# Shaping a nanobody against a phage helix-turn-helix protein

An arginine juts from a helix of our target, offering a binder both a positive charge to pair with and a long side chain to lean on. The target is a helix-turn-helix domain protein from an uncultured Caudovirales phage, and the binder is a 125-residue nanobody.

Target sequence: MSSEIKAMNLPRQQAKLYAALASGTDVLIDDLFRILMDREPPKTAQQHLGPYIVKLNRRLQTHGMVVSPGALKRTYALKKLQVQK

Starting nanobody: QVQLQESGGGTVQPGGSLKLSCSAAPEPGYIVDWMGWFRQAPGQEREFVAGIFLRTGITYYADSVKGRFTISRDNAMNAVYLQMNSVKAEDTAVYYCAALGGPIRGPSSPSILYWGQGTQVTVSS

The two are predicted to dock like this:
């Protein structure tokens, strides 16, 4: 986690998303919204998060990672792409 | 810069409890958004244990510690605590406090992960 954050040079909002997603397995969309927007999530919270997830994924892909829907309902999870070395 | 100071490490029997503390000392113009704990056993990579977002109080835990460890905050003291209950031999490690933050200069300012020096926790078998 630490070297990825430094190497990706993440802006503050993307860094907060990454910290939440890297610190747990499945993360509730409502929690991600609260972390980013500091208010109660509306029913459209997932739509509001979309652009942030896309921007984060552009940075993560160069480091062998992706954020995608988690196993639990209304969650995202960080996944590592397997690279055999 | 953000300086971190850990305390509370030591030896504990299996099934016992231990509380770790970490205080953050950010320099003027620096903010800390998140604090957490990582651990590293000999011959292993540093792994995430628990984290908390200081503004919201939202917490996350590694699966291996869920139900046994609790992270909490004291925003007045810029401190977080890790309450370790029902400890197991596998919890033996150096525990590192970490903080995510950086200078308050604008929305595009890069974030930095700061590390403490580590504190040893040993679960005697």
């Amino acid at each position: 986690m630490s070297s990825e954050i430094k190497a990706m040079n993440l802006p503050r909002q993307q860094a907060k998303l990454y910290a939440a997603l890297a610190s747990g397995t499945d993360v509730l969309i409502d929690d991600l919204f609260r972390i980013l927007m500091d208010r109660e999530p509306p029913k459209t919270a997932q739509q509001h998060l979309g652009p942030y997830i896309v921007k984060l994924n552009r940075r993560l892909q160069t480091h062998g990672m992706v954020v995608s829907p988690g196993a639990l309902k209304r969650t995202y999870a960080l996944k590592k792409l397997q690279v055999q070395k | 810069q953000v300086q971190l100071q850990e305390s509370g490490g030591g030896t504990v029997q299996p099934g016992g409890s231990l509380k770790l503390s970490c205080s953050a000392a950010p320099e003027p113009g620096y903010i800390v958004d998140w604090m957490g704990w990582f651990r590293q056993a000999p011959g292993q990579e540093r792994e995430f244990v628990a984290g908390i977002f200081l503004r919201t109080g939202i917490t996350y835990y590694a699966d291996s510690v869920k139900g046994r460890f609790t992270i909490s905050r004291d925003n007045a003291m810029n401190a977080v605590y890790l309450q370790m209950n029902s400890v197991k031999a596998e919890d033996t490690a150096v525990y590192y406090c970490a903080a995510l933050g950086g200078p308050i200069r604008g929305p595009s300012s890069p974030s930095i992960l700061y590390w403490g020096q580590g504190t040893q926790v040993t679960v005697s078998s």

All structures and binding outcomes here are computed, and none is measured in the lab. Numbering runs sequentially along each chain, with no antibody scheme.

That arginine is target R12, which starts out salt-bridged to D33 in the binder's CDR1 loop. CDR2 covers a helical patch around target A20 and I35, while CDR3 reaches target L10. Each round mutates the parent sequence, meaning the best design so far. Residues are the binder's unless marked as the target's.

## Round 1: T56→I

Predicted affinity rises sharply with T56→I. In CDR2, threonine only grazes target R34, I35 and D38, whereas isoleucine settles against the first two. A greasier side chain probably suits their hydrocarbon surfaces, and the mutation joins the parent sequence.

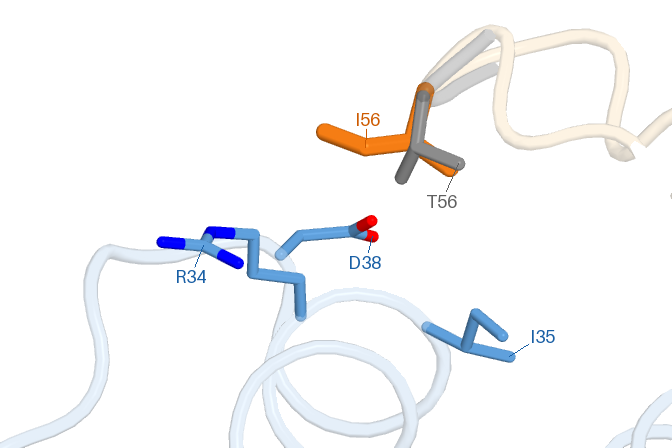
T56→I beside target R34, I35 and D38, with the old side chain gray, the new one orange and target residues blue. Here and below, any dashes link polar atoms that lie close in one sampled model; the discussion ignores those that don't recur across predictions.

## Round 2: P110→R

For this binder, P110→R is predicted to hinder binding badly. The CDR3 proline skims the target's N9–P11 loop. Arginine hydrogen-bonds to the backbone of target N9 and touches target P11, but it also approaches target R59, where repulsion may outweigh those gains.

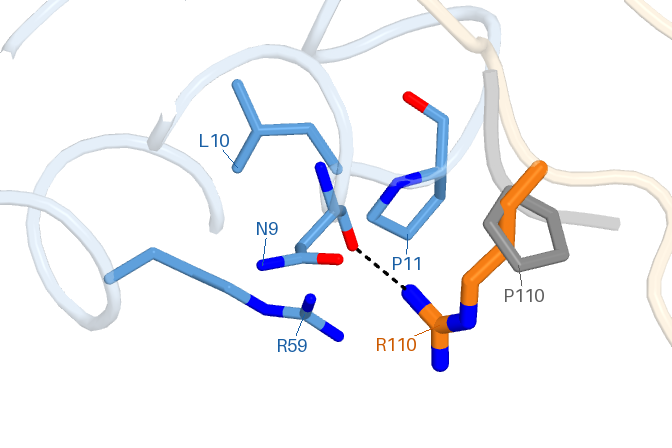
P110→R near target N9, L10, P11 and R59.

## Round 3: S111→Y

Against the target, S111→Y makes for a much worse predicted binder. This CDR3 position keeps its backbone hydrogen bond to target L10, and tyrosine adds contacts with target R12 and A15. However, I58 leaves target I35, so fitting the ring in may shift the nanobody.

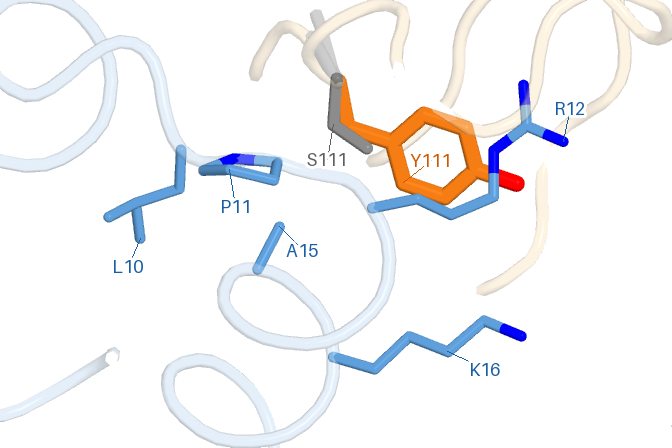
S111→Y among target L10, R12 and A15.

## Round 4: L113→Q

Computed affinity drops steeply with L113→Q. Glutamine preserves this CDR3 position's contact with target S2 and adds a hydrogen bond to its backbone, while I58 loses target I35. The new bond may not repay the cost of stripping water from an amide.

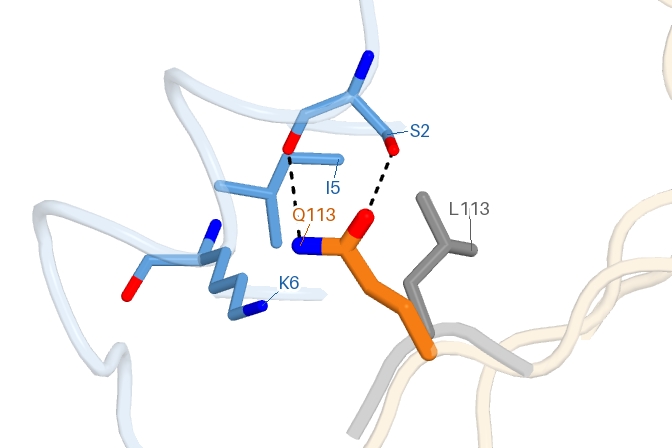
L113→Q beside target S2, I5 and K6.

## Round 5: D33→F/S111→T

D33→F/S111→T is expected to hinder binding severely. Phenylalanine lies against target R12 and K16 but cannot form aspartate's salt bridge. Threonine adds a hydrogen bond to target L10 and meets target A15, which L100 leaves for target I5. The lost charge pair is a plausible cause, though neither mutation is tested alone.

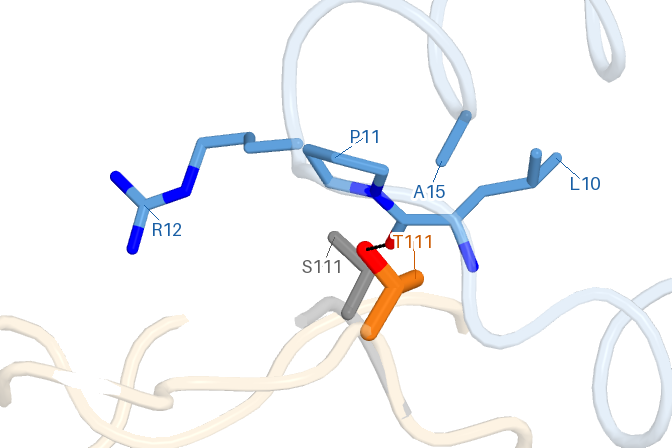
S111→T near target L10, R12 and A15.

## Round 6: I58→L/Y60→W

I58→L/Y60→W yields a far worse modelled binder. In CDR2, leucine retains target D31 and I35, while tryptophan keeps target A20 and trades target V27 for S23 and I35. These contacts do not explain so large a loss.

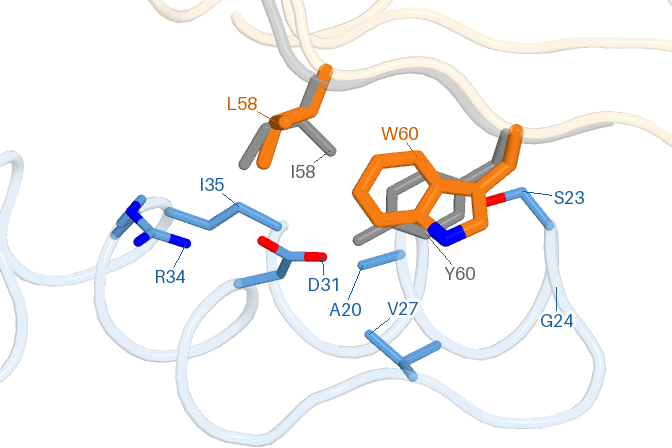
I58→L/Y60→W against target A20, S23, V27, D31 and I35.

## Round 7: R55→K/L100→I

Predicted affinity falls a long way with R55→K/L100→I. In the parent sequence, R55 in CDR2 forms a salt bridge with target D38, and L100 in CDR3 rests on target A15. Both swaps look conservative, yet the mutant cannot be placed reliably, leaving no new contacts to interpret.

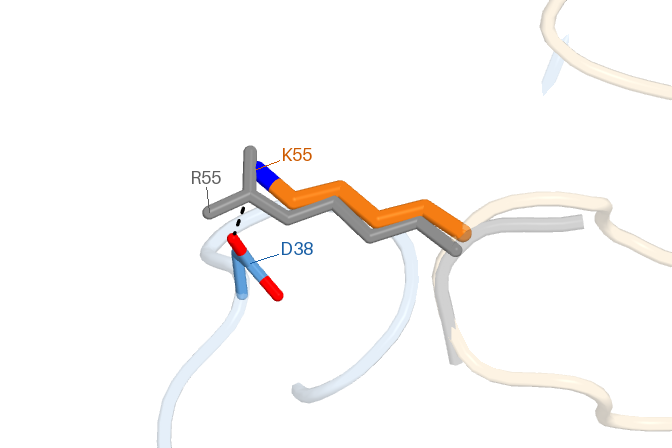
R55→K beside target D38.

## Round 8: R55→G/Y60→L

For this nanobody, R55→G/Y60→L greatly hinders predicted binding. Glycine removes the charge that pairs with target D38, and leucine replaces the ring lying on target A20 and V27. Either could matter, and no trustworthy complex emerges.

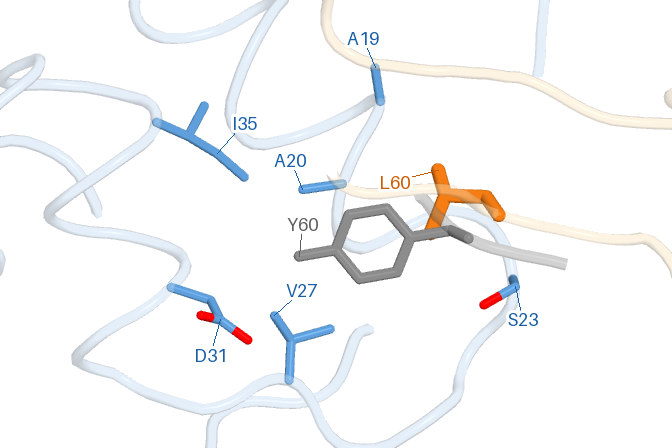
Y60→L near target A20, V27 and I35.

## Round 9: D33→L/S108→R

D33→L/S108→R is predicted to make a much poorer binder. Leucine cannot pair with the charge of target R12, and arginine replaces a CDR3 serine that only brushes target P11. The binding geometry is uncertain, but a more positive binder may suit this basic patch poorly.

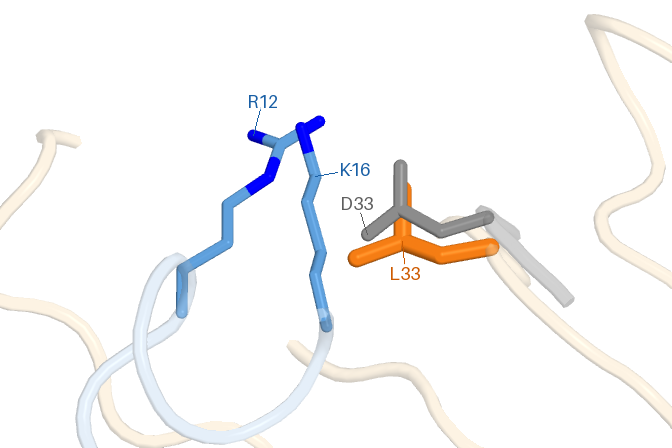
D33→L beside target R12 and K16.

## Round 10: R55→S/S111→G

Computed affinity goes down with R55→S/S111→G. Serine hardly reaches target D38, so the salt bridge disappears. Glycine keeps the backbone bond to target L10 but may loosen the loop. F53 and I58 also lose target A19 and I35, respectively, suggesting a less snug CDR2.

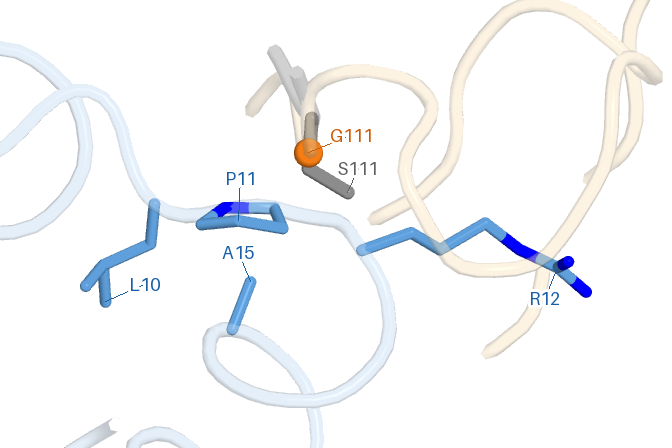
S111→G near target L10, R12 and A15.

## Round 11: S109→P/S111→L

S109→P/S111→L strongly hinders modelled binding. Beforehand, S109 lightly touches target P11 and R12, and S111 holds target L10 through its backbone. The mutant has no dependable placement, so strain from proline or crowding from leucine in CDR3 remains a guess.

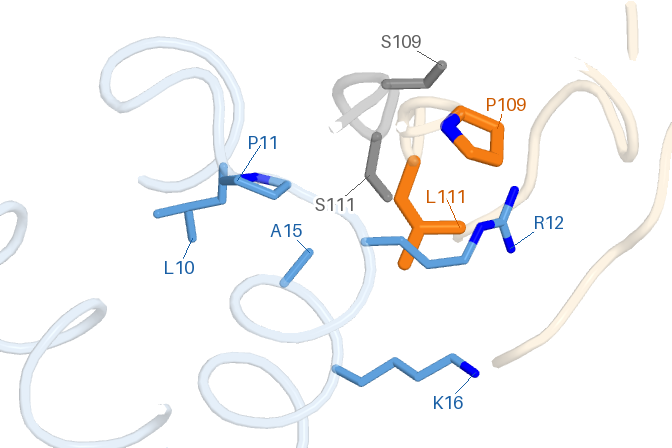
S109→P/S111→L by target L10, P11, R12 and A15.

## Round 12: Y60→M

Against the target, Y60→M makes for an essentially unchanged predicted binder. Methionine keeps target A20 and gives up target V27, while L100 gains target I5. The aromatic ring seems dispensable, but the parent sequence still carries only T56→I.

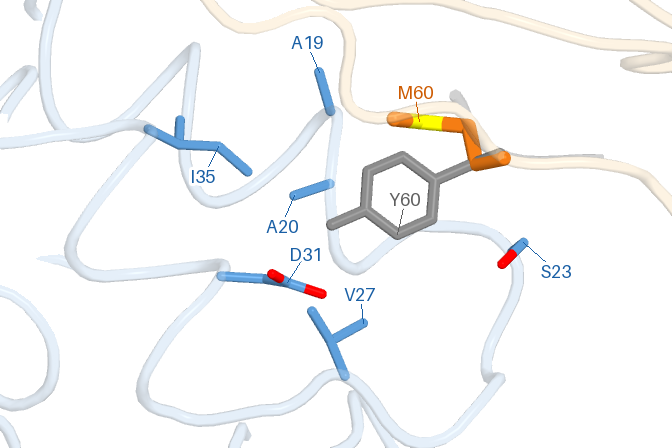
Y60→M near target A20, V27 and I35.

## Round 13: Y60→M/P110→S

Predicted affinity goes up with Y60→M/P110→S. Methionine again rests on target A20. Where proline made glancing contact, serine hydrogen-bonds to both the backbone and side chain of target N9. Since Y60→M alone is neutral, serine probably supplies the gain. Both mutations enter the parent sequence.

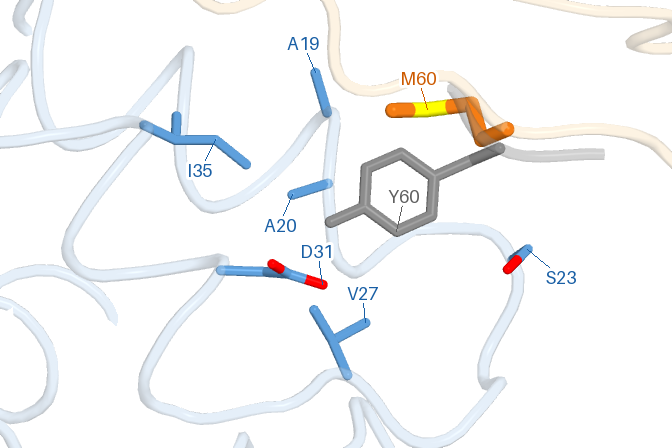
Y60→M among target A19, A20, S23 and V27.

## Round 14: M60→Y/S110→Y

For this binder, M60→Y/S110→Y is expected to hinder binding heavily. Y60 adds target V27 and I35, and L100 loses target I5. Y110 spreads over the target's N9–P11 loop without serine's hydrogen bonds. Position 110 is the likelier culprit, since tyrosine and methionine fare alike at 60 in round 12.

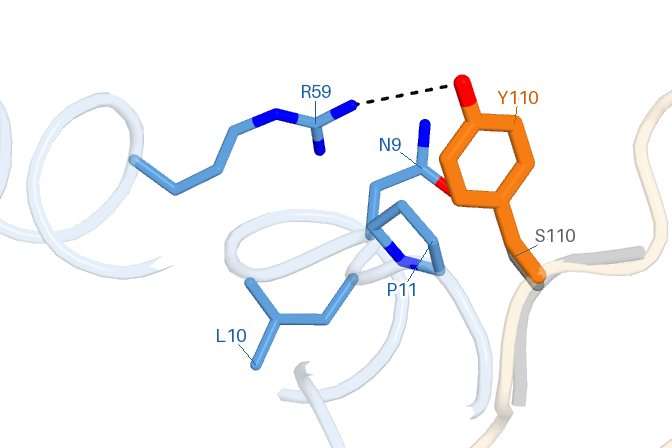
S110→Y near target N9, L10, P11 and R59.

## Round 15: S109→I

S109→I makes for a far weaker computed binder. Serine grazes target P11, and isoleucine makes only faint contact with target L10, P11 and R12. The contacts offer no explanation, though a branched side chain might disturb the shape of CDR3.

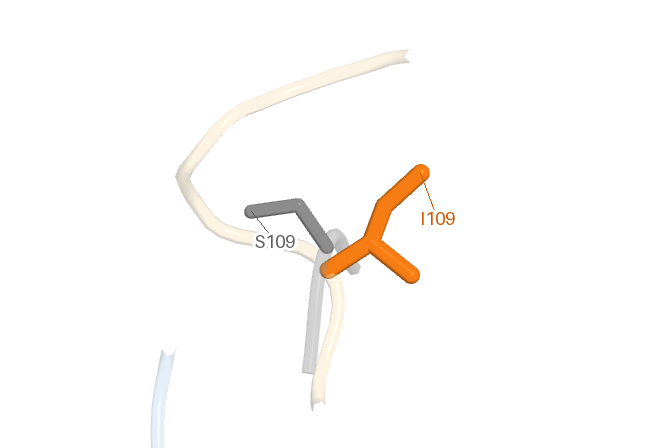
S109→I, with no target residue close enough to draw.

## Round 16: W34→G/S110→D

Modelled affinity plunges with W34→G/S110→D. Glycine removes the CDR1 ring that covers target M1, and aspartate loses the hydrogen bonds to target N9. S109 and S111 gain bonds to the target backbone, but R55 now sits near the like charge of target K16. Either mutation could be responsible.

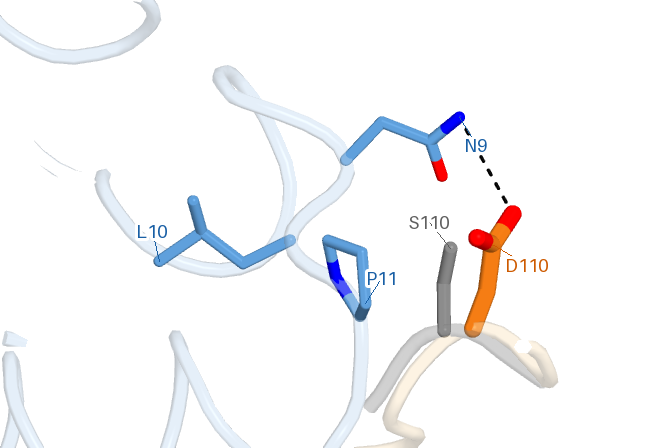
S110→D beside target N9, L10 and P11.

## Round 17: D33→H/S108→T

D33→H/S108→T is predicted to hinder binding greatly, and the mutant's position on the target is unresolved. S108 has no lasting contact to lose, whereas D33 touches target K16 and pairs with target R12. That points tentatively to the missing negative charge.

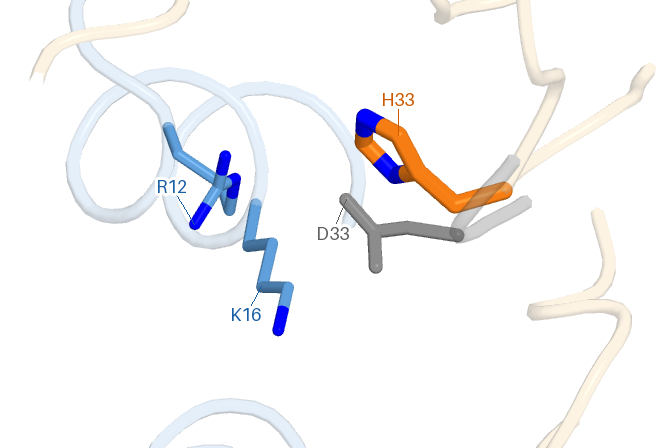
D33→H beside target R12 and K16.

## Round 18: I56→V/S110→I

Against the target, I56→V/S110→I makes for a better predicted binder. Valine maintains the contacts with target R34 and I35. Isoleucine gives up serine's hydrogen bonds and nestles against target N9 and L10. Nonpolar packing may more than cover that loss, but the two mutations' effects cannot be separated. Both join the parent sequence.

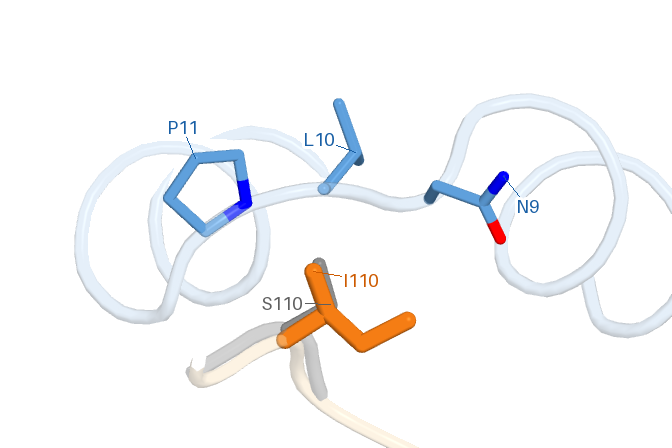
S110→I beside target N9, L10 and P11.

## Round 19: L100→F/S111→P

Predicted affinity declines with L100→F/S111→P. Phenylalanine keeps target A15 and exchanges target I5 for K16 and A19. Proline touches target R12 and A15 but has no amide hydrogen, and the backbone bond to target L10 disappears. CDR3 gains other backbone bonds, apparently too little compensation when I31 and D33 also lose their packing against target R12.

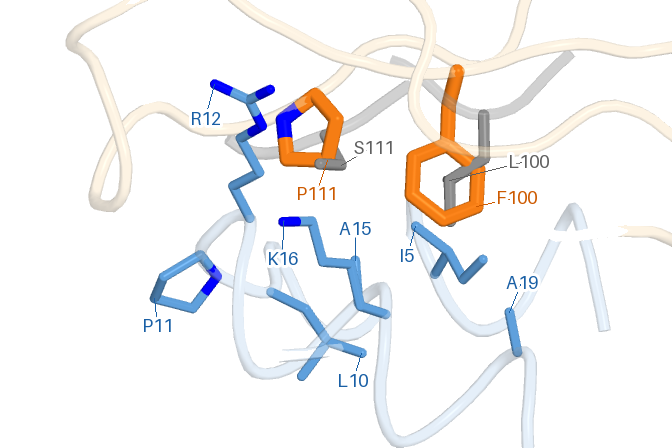
L100→F/S111→P among target I5, L10, R12, A15, K16 and A19.

## The final design: T56→V/Y60→M/P110→I

The best design comes from round 18. It has a confidently modelled interface and is predicted to bind far better than the start.

Final sequence: QVQLQESGGGTVQPGGSLKLSCSAAPEPGYIVDWMGWFRQAPGQEREFVAGIFLRVGITMYADSVKGRFTISRDNAMNAVYLQMNSVKAEDTAVYYCAALGGPIRGPSSISILYWGQGTQVTVSS

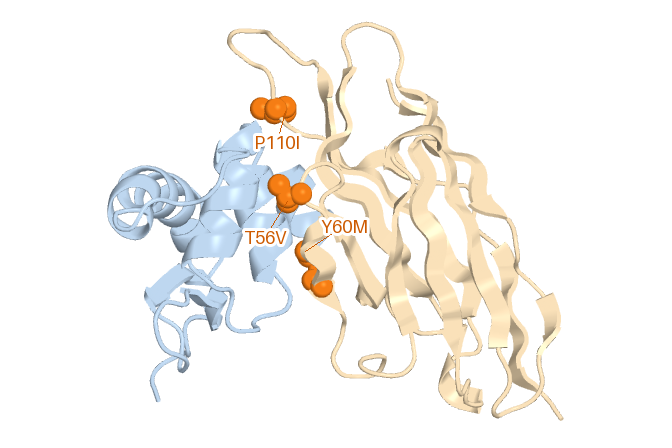
The final complex, with the target pale blue, the binder pale orange and side chains that differ from the start as orange spheres.

## What this target wants

The predictions favor a hydrophobic CDR2 flanked by two salt bridges, D33 to target R12 and R55 to target D38. F53, V56 and I58 gather around target I35, with valine or isoleucine preferred to threonine at 56. Either methionine or tyrosine at 60 can cover target A20. W34, F38 and F48 surround target M1, while L113 and W115 meet target S2.

In CDR3, the predictions favor leucine at 100, isoleucine or serine at 110, and serine at 111, whose backbone bonds to target L10. Every design that replaces D33, R55 or S111 fares worse, although only S111→Y is tested alone.

They argue against charged or aromatic residues at 110, bulk at 109 or 111, and glutamine at 113. Extra contacts alone are a poor guide, since several mutants gain hydrogen bonds and still lose predicted affinity.